The surface this antibody Fv covers on a DUF3906 family protein from Bacillaceae combines a hydrophobic patch, built largely from helices and strands, with neighbouring loops that carry both charged and nonpolar side chains.

Target: MYYVYFETEPRLLHEGTKYNVEVPTRELQDQIANELEKYGEVFNVQKLDAPVDQFPVLTKETYKRNI

Starting design: VH: QVQLVQSGAEVKKPGSSVKVSCKASGGTFGDNPVSWVRQAPGQGLEWMGWIIPKSGITNYAQKFQGRVIITADESSNTAYMELNSLKSEDTAVYYCAKGEDFEFYGVTINQFGQFAIWGQGTMVTVSS VL: DIVLTQTPLSLPVSLGDQASISCRSSQSLLSKYSKSRLHWYLQKPGQSPKLLIYKVSFRFSGVPDRFSGSGSGTDFTLKISRVEAEDLGVYFCSQLSDDYTVTFGAGTKLELK

This is the structural model for those sequences.
């Protein structure tokens, strides 16, 4: 598995600051990192081989299942 | 896509009040603040304040503090701006505007302060 | 309050010209997190303003790549590489302060010579 780490600016109602995205391929890792770079509110985007342990790990399948 | 639909034009006398509505259609306001911005004829844009509809938290421009009341009714997806003690210089088009929220793997990325979505505007004329 | 000063107030052009519009803030808009919260709008006659560029240099969805934004600190610029008729109107810069207040520049009217 591959990971994209990113940070978001603090918001009045939102306290998500640091996250990992888990993806199965390096191609998806590149795509997700490039997409995140387009959001001006997102910073410190990094492509990693392991998640940063203390922060949430996000997956597209888990999110889709909850909607 | 979310659209903001405002109430119709109003003609008011000096000293009266006006209350303009802004309804979210095709979605909800989300967690993003709804701002009110006015534009006098031939003039620039002037920010009046914002509200976070879910919490009712407001922030007003200092110029309008004490004269403007911004409220929201979450059940009807409608925000309101009330301006009191009207003067002729309050003649303007009044807009509601908001940024977009993007959901990214369950994380909300708020685009706060950049107004991607605008209402059609409401003309308020203050004359004797 | 942060004052945004736009120059010029009127910019006469011919179609196909390059255009450059300046926005200068009374205080630094540097952010320790990301790009400055400085945005650009176009308002065509009889229409609501439309977002063009946000956070200095990010083009909003559907905005042609002939529009670009740049700058940092107190000095910001919107550039149009080749002006088209649909680009005519009034351009506004705006900012969101650290205390979550918004101000706008006075506007720059892009018009035909």
């Amino acid at each position: 598995m591959y990971y994209v780490y990113f940070e978001t600016e603090p918001r009045l109602l939102h306290e998500g600051t640091k996250y990992n995205v888990e993806v199965p391929t390096r191609e998806l890792q590149d795509q997700i990192a490039n997409e995140l770079e387009k959001y001006g509110e997102v910073f410190n985007v990094q492509k990693l081989d392991a998640p940063v342990d203390q922060f949430p790990v996000l997956t597209k399948e888990t999110y889709k299942r909850n909607i | 896509q979310v659209q903001l639909v405002q109430s119709g034009a109003e003609v008011k006398k000096p000293g009266s009040s006006v209350k303009v509505s802004c309804k979210a259609s095709g979605g909800t306001f989300g967690d993003n603040p709804v701002s009110w911005v006015r534009q006098a004829p031939g003039q620039g844009l002037e920010w009046m304040g914002w509200i976070i509809p879910k919490s009712g938290i407001t922030n007003y421009a200092q110029k309008f503090q004490g004269r403007v009341i911004i409220t929201a009714d979450e059940s009807s997806n409608t925000a309101y701006m009330e301006l009191n003690s009207l003067k002729s210089e309050d003649t303007a088009v009044y807009y509601c505007a908001k940024g977009e929220d993007f959901e990214f793997y369950g994380v909300t990325i708020n685009q706060f302060g950049q107004f991607a979505i605008w209402g059609q505007g409401t003309m308020v004329t203050v004359s004797s | 309050d942060i004052v945004l000063t736009q120059t010029p107030l009127s910019l006469p052009v011919s179609l196909g010209d390059q255009a450059s519009i300046s926005c200068r803030s009374s205080q630094s808009l540097l952010s320790k997190y990301s790009k400055s919260r400085l945005h650009w709008y176009l308002q065509k006659p009889g229409q609501s303003p439309k977002l063009l560029i946000y956070k200095v240099s990010f083009r909003f969805s559907g905005v042609p790549d002939r529009f670009s934004g740049s700058g940092s600190g107190t000095d910001f610029t919107l550039k149009i590489s080749r002006v088209e008729a649909e680009d005519l109107g009034v351009y506004f810069c705006s900012q969101l302060s650290d205390d979550y207040t918004v101000t706008f520049g006075a506007g720059t009217k892009l018009e035909l010579k």

All structures and outcomes here come from computed models of the complex, not from measurements. Each round mutates the template, the best design so far. Numbering is sequential along each chain; antibody residues are marked VH or VL, and unmarked residues are the target's.

## Round 1

Problem: What do VH F104T, G106L and F112G do alongside VL K55R?

Solution: The variant ranks worse, with no reliable binding arrangement. VH Phe104 lies against hydrophobic Phe6, Ile32 and Leu36, which small, polar threonine may cover poorly.

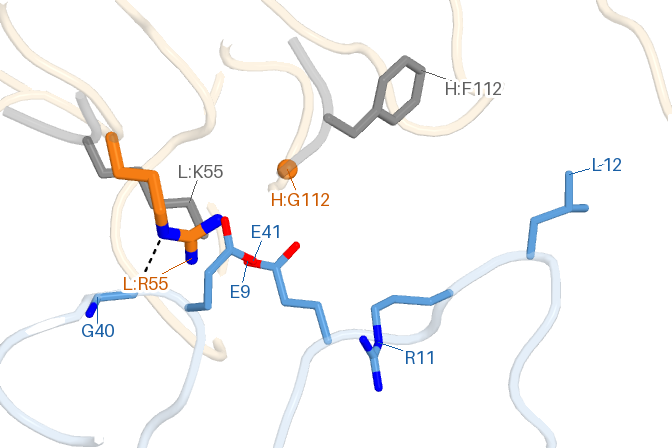
VL K55R and VH F112G near Glu9, Gly40 and Glu41, with old side chains gray, new ones orange and target residues blue. Only one of the repeated predictions is pictured each time, with dashes for its possible hydrogen bonds; the description keeps to bonds found in a majority of the models.

## Round 2

Problem: What if VL K55R accompanies VH G106F?

Solution: Binding is predicted to worsen, and the placement is uncertain. VL Lys55 touches Gly40 and VH Gly106 grazes Tyr63; either site may lack room for more bulk.

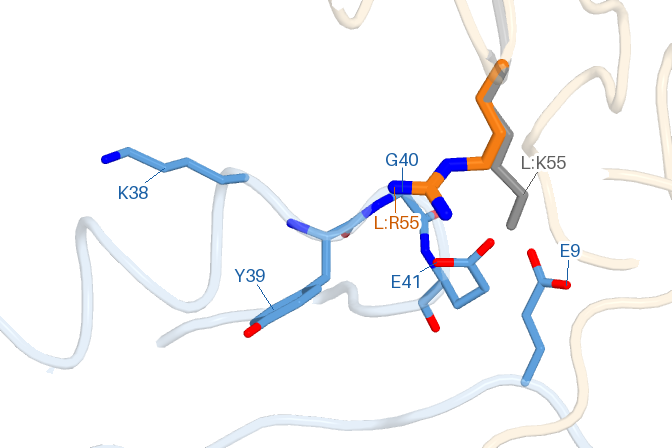
VL K55R near Tyr39 and Gly40, overlaid on the template's pose.

## Round 3

Problem: How do VH N110Q and VL F58D fare?

Solution: They bring a predicted loss. The original residues contact Arg11 and Lys38 respectively, but the variant's model is too uncertain to explain the result.

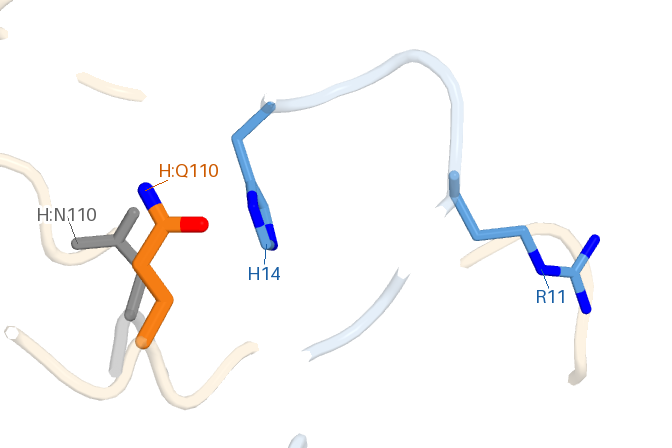
VH N110Q near Arg11 and His14.

## Round 4

Problem: What follows from VH F102Q and Q111N in CDR-H3?

Solution: The modelled interaction gets stronger, and this becomes the template. VH Gln102 keeps the contact with Tyr39 and adds a hydrogen bond to the Gly40 backbone, which a phenyl ring cannot offer. VH residue 111 only brushes Glu41 either way.

The antibody also shifts: VH Asn110 gains bonds to the Glu9 and Glu41 backbones, while VL Arg37 loses its salt bridge to Glu9. The new bonds plausibly outweigh that cost.

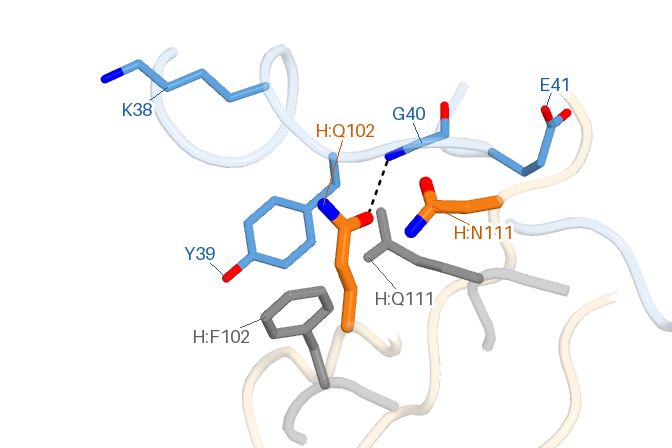
VH F102Q and Q111N near Tyr39, Gly40 and Glu41.

## Round 5

Problem: What about VH Q102M and I109D with VL K32R and F58L?

Solution: The predicted loss is large, with no dependable pose. Methionine lacks the amide of VH Gln102, and aspartate puts charge where VH Ile109 meets Tyr39 and Val42. Either could hurt, as could the VL changes.

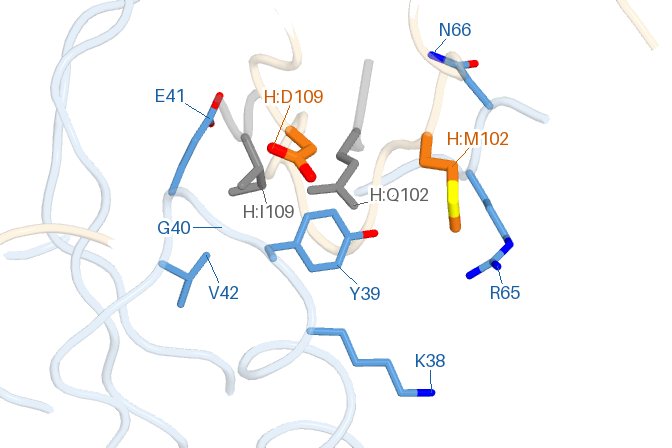
VH I109D and Q102M near Tyr39, Gly40 and Val42.

## Round 6

Problem: How does the template respond to VH Y105G and VL Y33N?

Solution: It is predicted to bind far better, and both are kept. VH Tyr105 lay against Val21, Ile32 and Leu58 through Lys60; glycine instead bonds to Asn66 through its backbone. VH Glu103 also gains bonds to Asn66, and VH Phe104 reaches Tyr63. Removing the ring may let the loop settle against this helix.

VL Asn33 gives up the tyrosine's contacts with Glu41 through Phe43 and just skims Asn44. Its share of the gain is unknown.

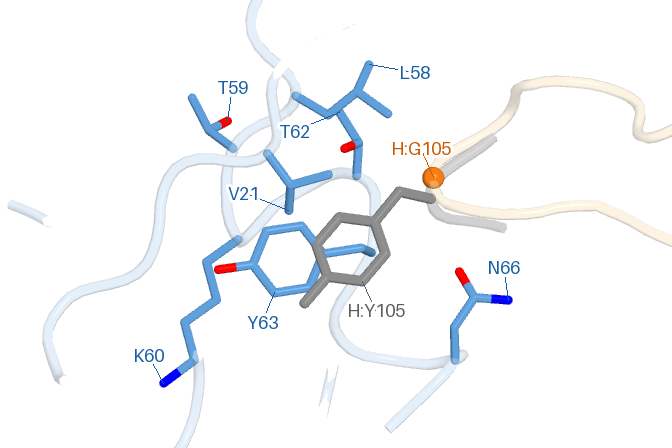
VH Y105G near Leu58, Tyr63 and Asn66.

## Round 7

Problem: What comes of VH F104Y, T108I and N110R with VL Y100W?

Solution: The design ranks far worse. VH Ile108 loses threonine's hydrogen bond to Arg11, VL Trp100 loses tyrosine's to Glu9, and VH Tyr104 brings a hydroxyl to the hydrophobic patch. New salt bridges from VH Arg110 to Glu9 and Glu15 apparently cannot compensate.

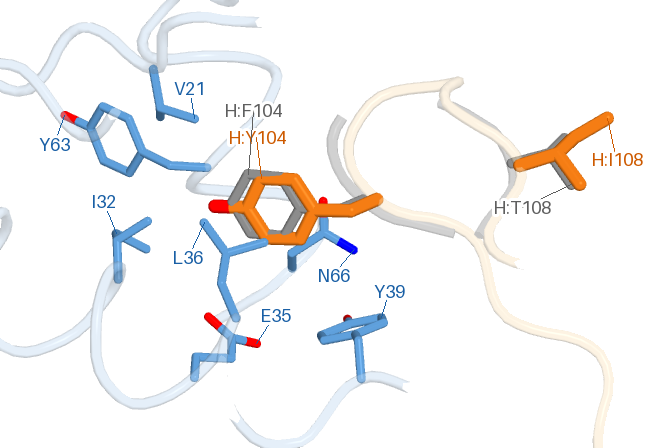
VH F104Y and T108I, shown with Ile32, Leu36 and Tyr39.

## Round 8

Problem: What do VH G105N and VL Y54R change?

Solution: The modelled interaction gets much weaker. VL Arg54 preserves the bond to the Lys38 backbone. VH Asn105 bonds to Thr62, but the loop's bonds to Asn66 disappear, which seems the likelier cause.

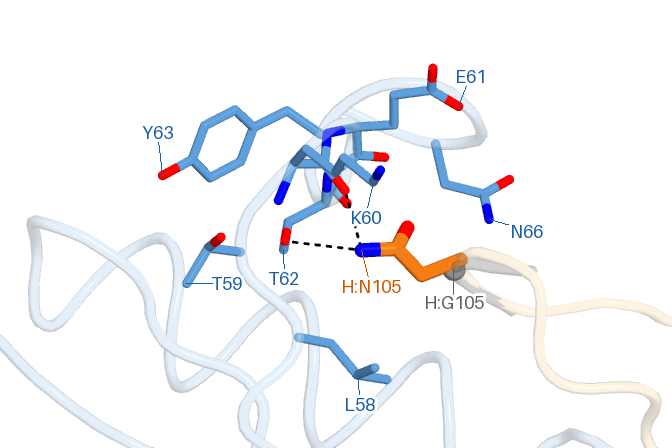
VH G105N near Leu58, Thr62 and Asn66.

## Round 9

Problem: And VH D31N with VH G105R?

Solution: The pair is predicted to be deleterious. VH Arg105 reaches Leu58 and Thr59, and the loop again lets go of Asn66. Neutral VH Asn31 also forfeits a salt bridge to Arg11, so both may contribute.

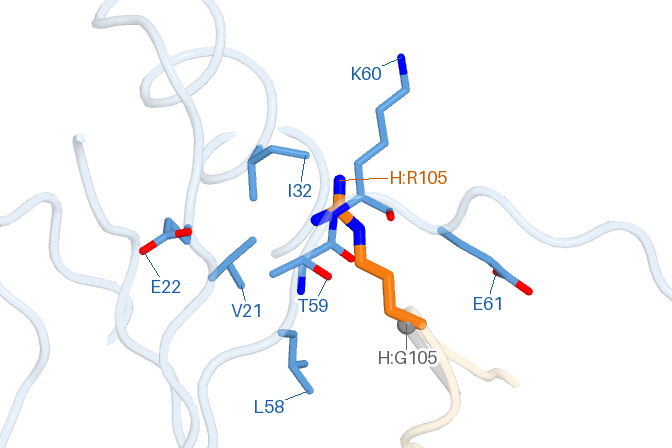
VH G105R near Leu58 and Thr59.

## Round 10

Problem: Where do VL Y54R and Y100V lead?

Solution: To a large predicted loss, without a trustworthy pose. The tyrosines hydrogen-bond to the Lys38 backbone and Glu9 respectively, and valine has no hydroxyl to offer, which may matter.

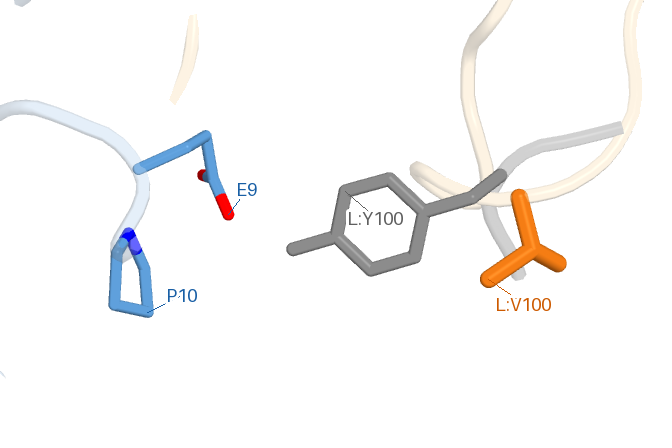
VL Y100V near Glu9 and Pro10, overlaid on the template's pose.

## Round 11

Problem: What is the effect of VL N33D and R37W in CDR-L1?

Solution: The variant is predicted to bind far worse. Both new residues touch Phe43, and VL Asp33 bonds to the Asn44 backbone, but the salt bridge from VL Arg37 to Glu41 is gone. Pairing that charge may be worth more than extra packing.

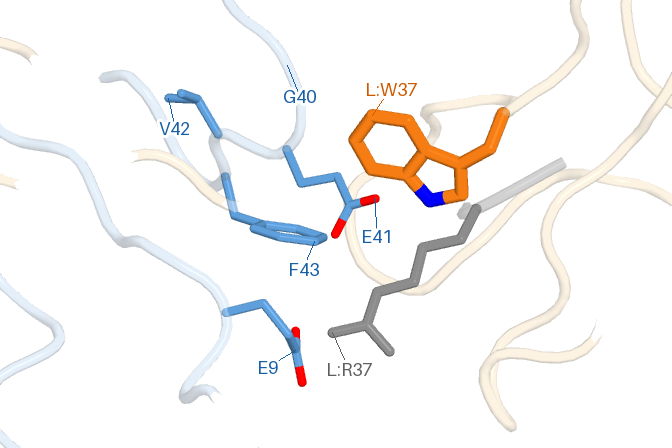
VL R37W near Glu41 and Phe43.

## Round 12

Problem: How do VH I52V, T108P and N110P fare with VL S97D?

Solution: They give a predicted gain and all join the template. VH Val52 now meets Leu12, and VH Pro108 trades a hydrogen bond to Arg11 for contact with Leu13. VH Pro110 drops the bond to Glu9 but rests against Glu9 and Leu12, keeping its backbone bond to Glu41. VL residue 97 makes no lasting contact either way.

The prolines may stiffen the loop while offering nonpolar surface to the leucines, though no mutation is tested alone.

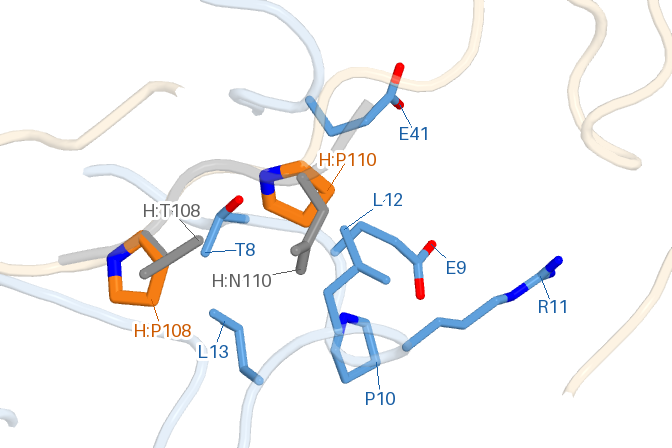
VH N110P and T108P near Leu12, Leu13 and Glu41.

## Round 13

Problem: What happens with VH F112D plus VL Y54I, F58V and D99R?

Solution: The modelled interaction weakens sharply. VH Phe112 lay against Glu9 and Glu41; aspartate puts a negative charge beside Glu41 and probably repels it. The antibody shifts, VL Ile54 touches Tyr39 instead of Lys38, and VH Gln102 loses Tyr39 and Gly40.

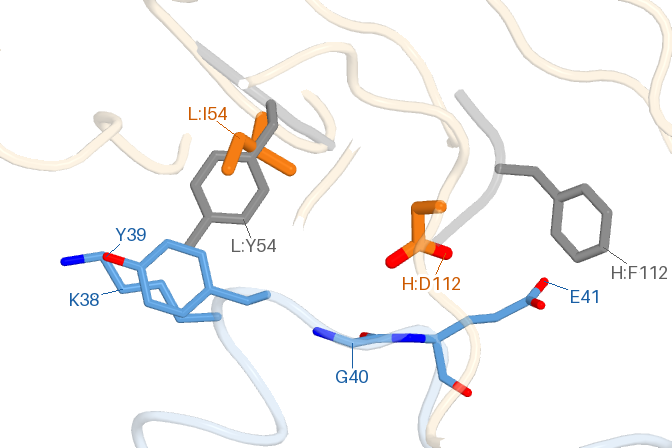
VH F112D and VL Y54I near Lys38 through Glu41, with the template overlaid on the new pose.

## Round 14

Problem: What about VH D31N, G105Y and P110I with VL S31R?

Solution: This ranks far worse. VH Ile110 keeps the backbone bond to Glu41 but leaves Glu9 and Leu12 for Leu13. VH Tyr105 regains broad hydrophobic contact as the Asn66 bonds vanish, again suggesting that those bonds count for more.

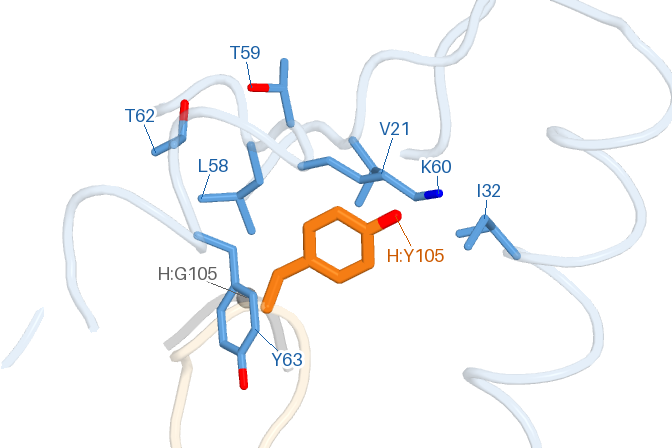
VH G105Y near Val21, Ile32 and Leu58.

## Round 15

Problem: What do VL K32F and L96F bring?

Solution: A predicted loss. VL residue 32 stays off the target and VL residue 96 still only grazes Glu41. VL Tyr54 loses Lys38, but the contacts offer no clear explanation.

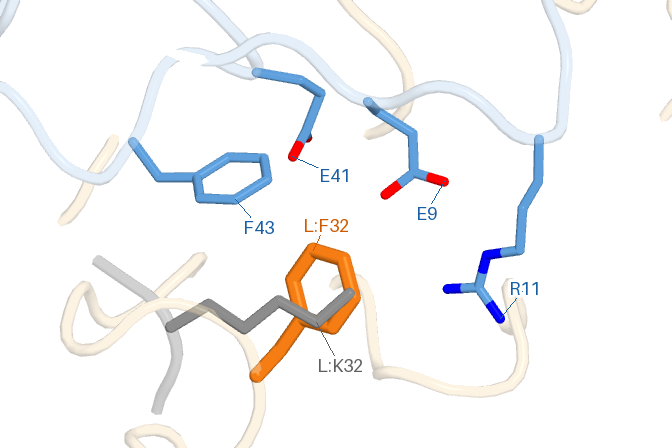
VL K32F, shown with Glu9, Glu41 and Phe43.

## Round 16

Problem: How does CDR-H3 respond to VH F104W, G105P, V107F and N111L?

Solution: The set is predicted to be strongly deleterious, and no convincing complex emerges. VH Phe104 and VH Val107 already sit on the hydrophobic patch, so larger rings may crowd it. Proline may also distort the backbone that binds Asn66.

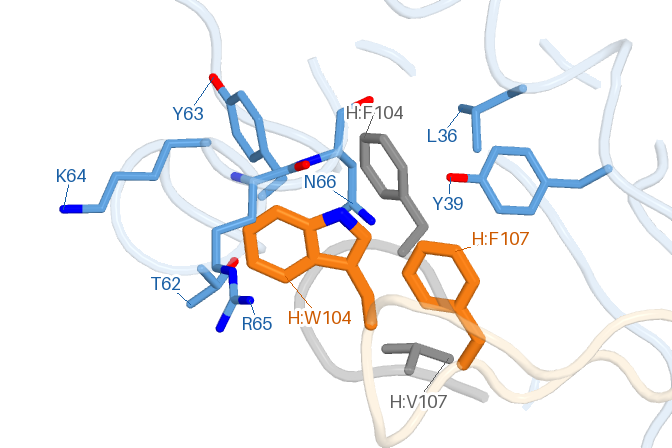
VH F104W and V107F with Leu36, Tyr63 and Asn66, overlaid on the template's pose.

## Round 17

Problem: What results from VL R37I and F58G?

Solution: The antibody is predicted to bind worse. VL Ile37 touches Glu41 without the salt bridge, and VL Gly58 abandons the ring's contacts with Glu37 and Lys38. New contacts between VH Pro108 and His14 seem insufficient to offset this.

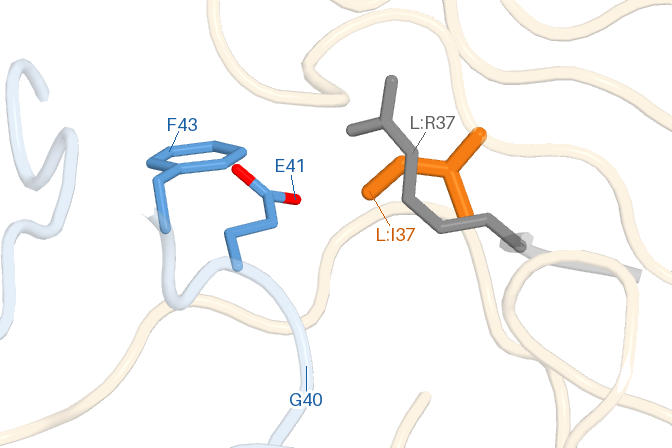
VL R37I near Glu41 and Phe43.

## Round 18

Problem: How do VH V107L and Q114K compare with the template?

Solution: They rank far worse. VH Leu107 keeps Tyr19 but swaps Leu58 for Phe6, while VH residue 114 remains marginal. VH Glu103 loses a bond to Asn66 and VL Lys55 one to Gly40, suggesting a disturbance that spreads beyond the mutated sites.

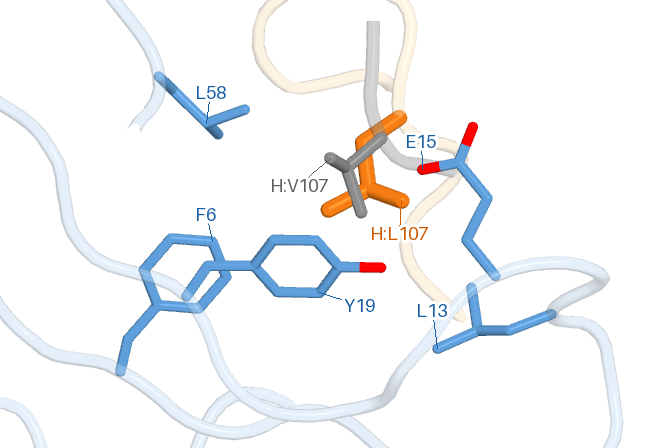
VH V107L near Phe6, Tyr19 and Leu58.

## What this target wants

The best design comes from round 12 and ranks far better than the start. It carries VH I52V, F102Q, Y105G, T108P, N110P and Q111N, with VL Y33N and S97D.

Final design: VH: QVQLVQSGAEVKKPGSSVKVSCKASGGTFGDNPVSWVRQAPGQGLEWMGWIVPKSGITNYAQKFQGRVIITADESSNTAYMELNSLKSEDTAVYYCAKGEDQEFGGVPIPNFGQFAIWGQGTMVTVSS VL: DIVLTQTPLSLPVSLGDQASISCRSSQSLLSKNSKSRLHWYLQKPGQSPKLLIYKVSFRFSGVPDRFSGSGSGTDFTLKISRVEAEDLGVYFCSQLDDDYTVTFGAGTKLELK

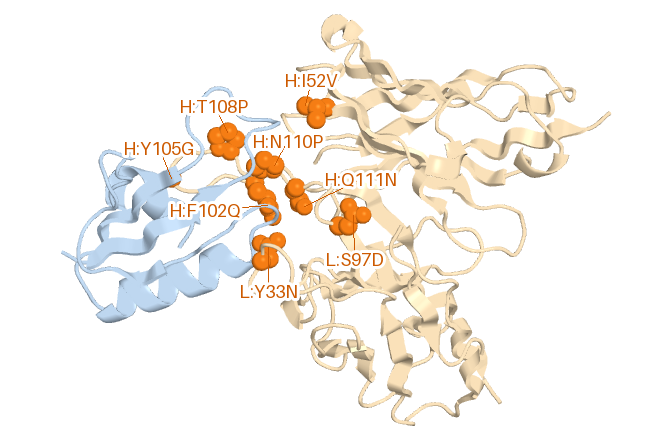
The final complex, with the target pale blue, the binder pale orange and mutated side chains as orange spheres.

The predictions favor an interface led by CDR-H3. Nonpolar side chains cover the hydrophobic surface: VH Phe104 on Val21, Ile32, Leu36 and Tyr63, VH Val107 on Tyr19 and Leu58, and VH Ile109 on Tyr39 and Val42. Hydrogen bonds border them, from VH Gln102 to Gly40 and from VH Glu103 and VH Gly105 to Asn66. Prolines at VH 108 and 110 meet Leu13 and Leu12.

In the light chain, the models favor positive VL Arg37 opposite Glu41, VL Lys55 bonding to the backbone around Gly40, VL Tyr100 bonding to Glu9 and Glu41, and aromatic rings at VL 54 and 58 against Lys38.

They disfavor replacing VH Gly105, enlarging VH 104 or 107, placing acids at VH 109 or 112, and removing the charge at VL 37. Because the mutations always come in groups, each of these preferences remains an inference.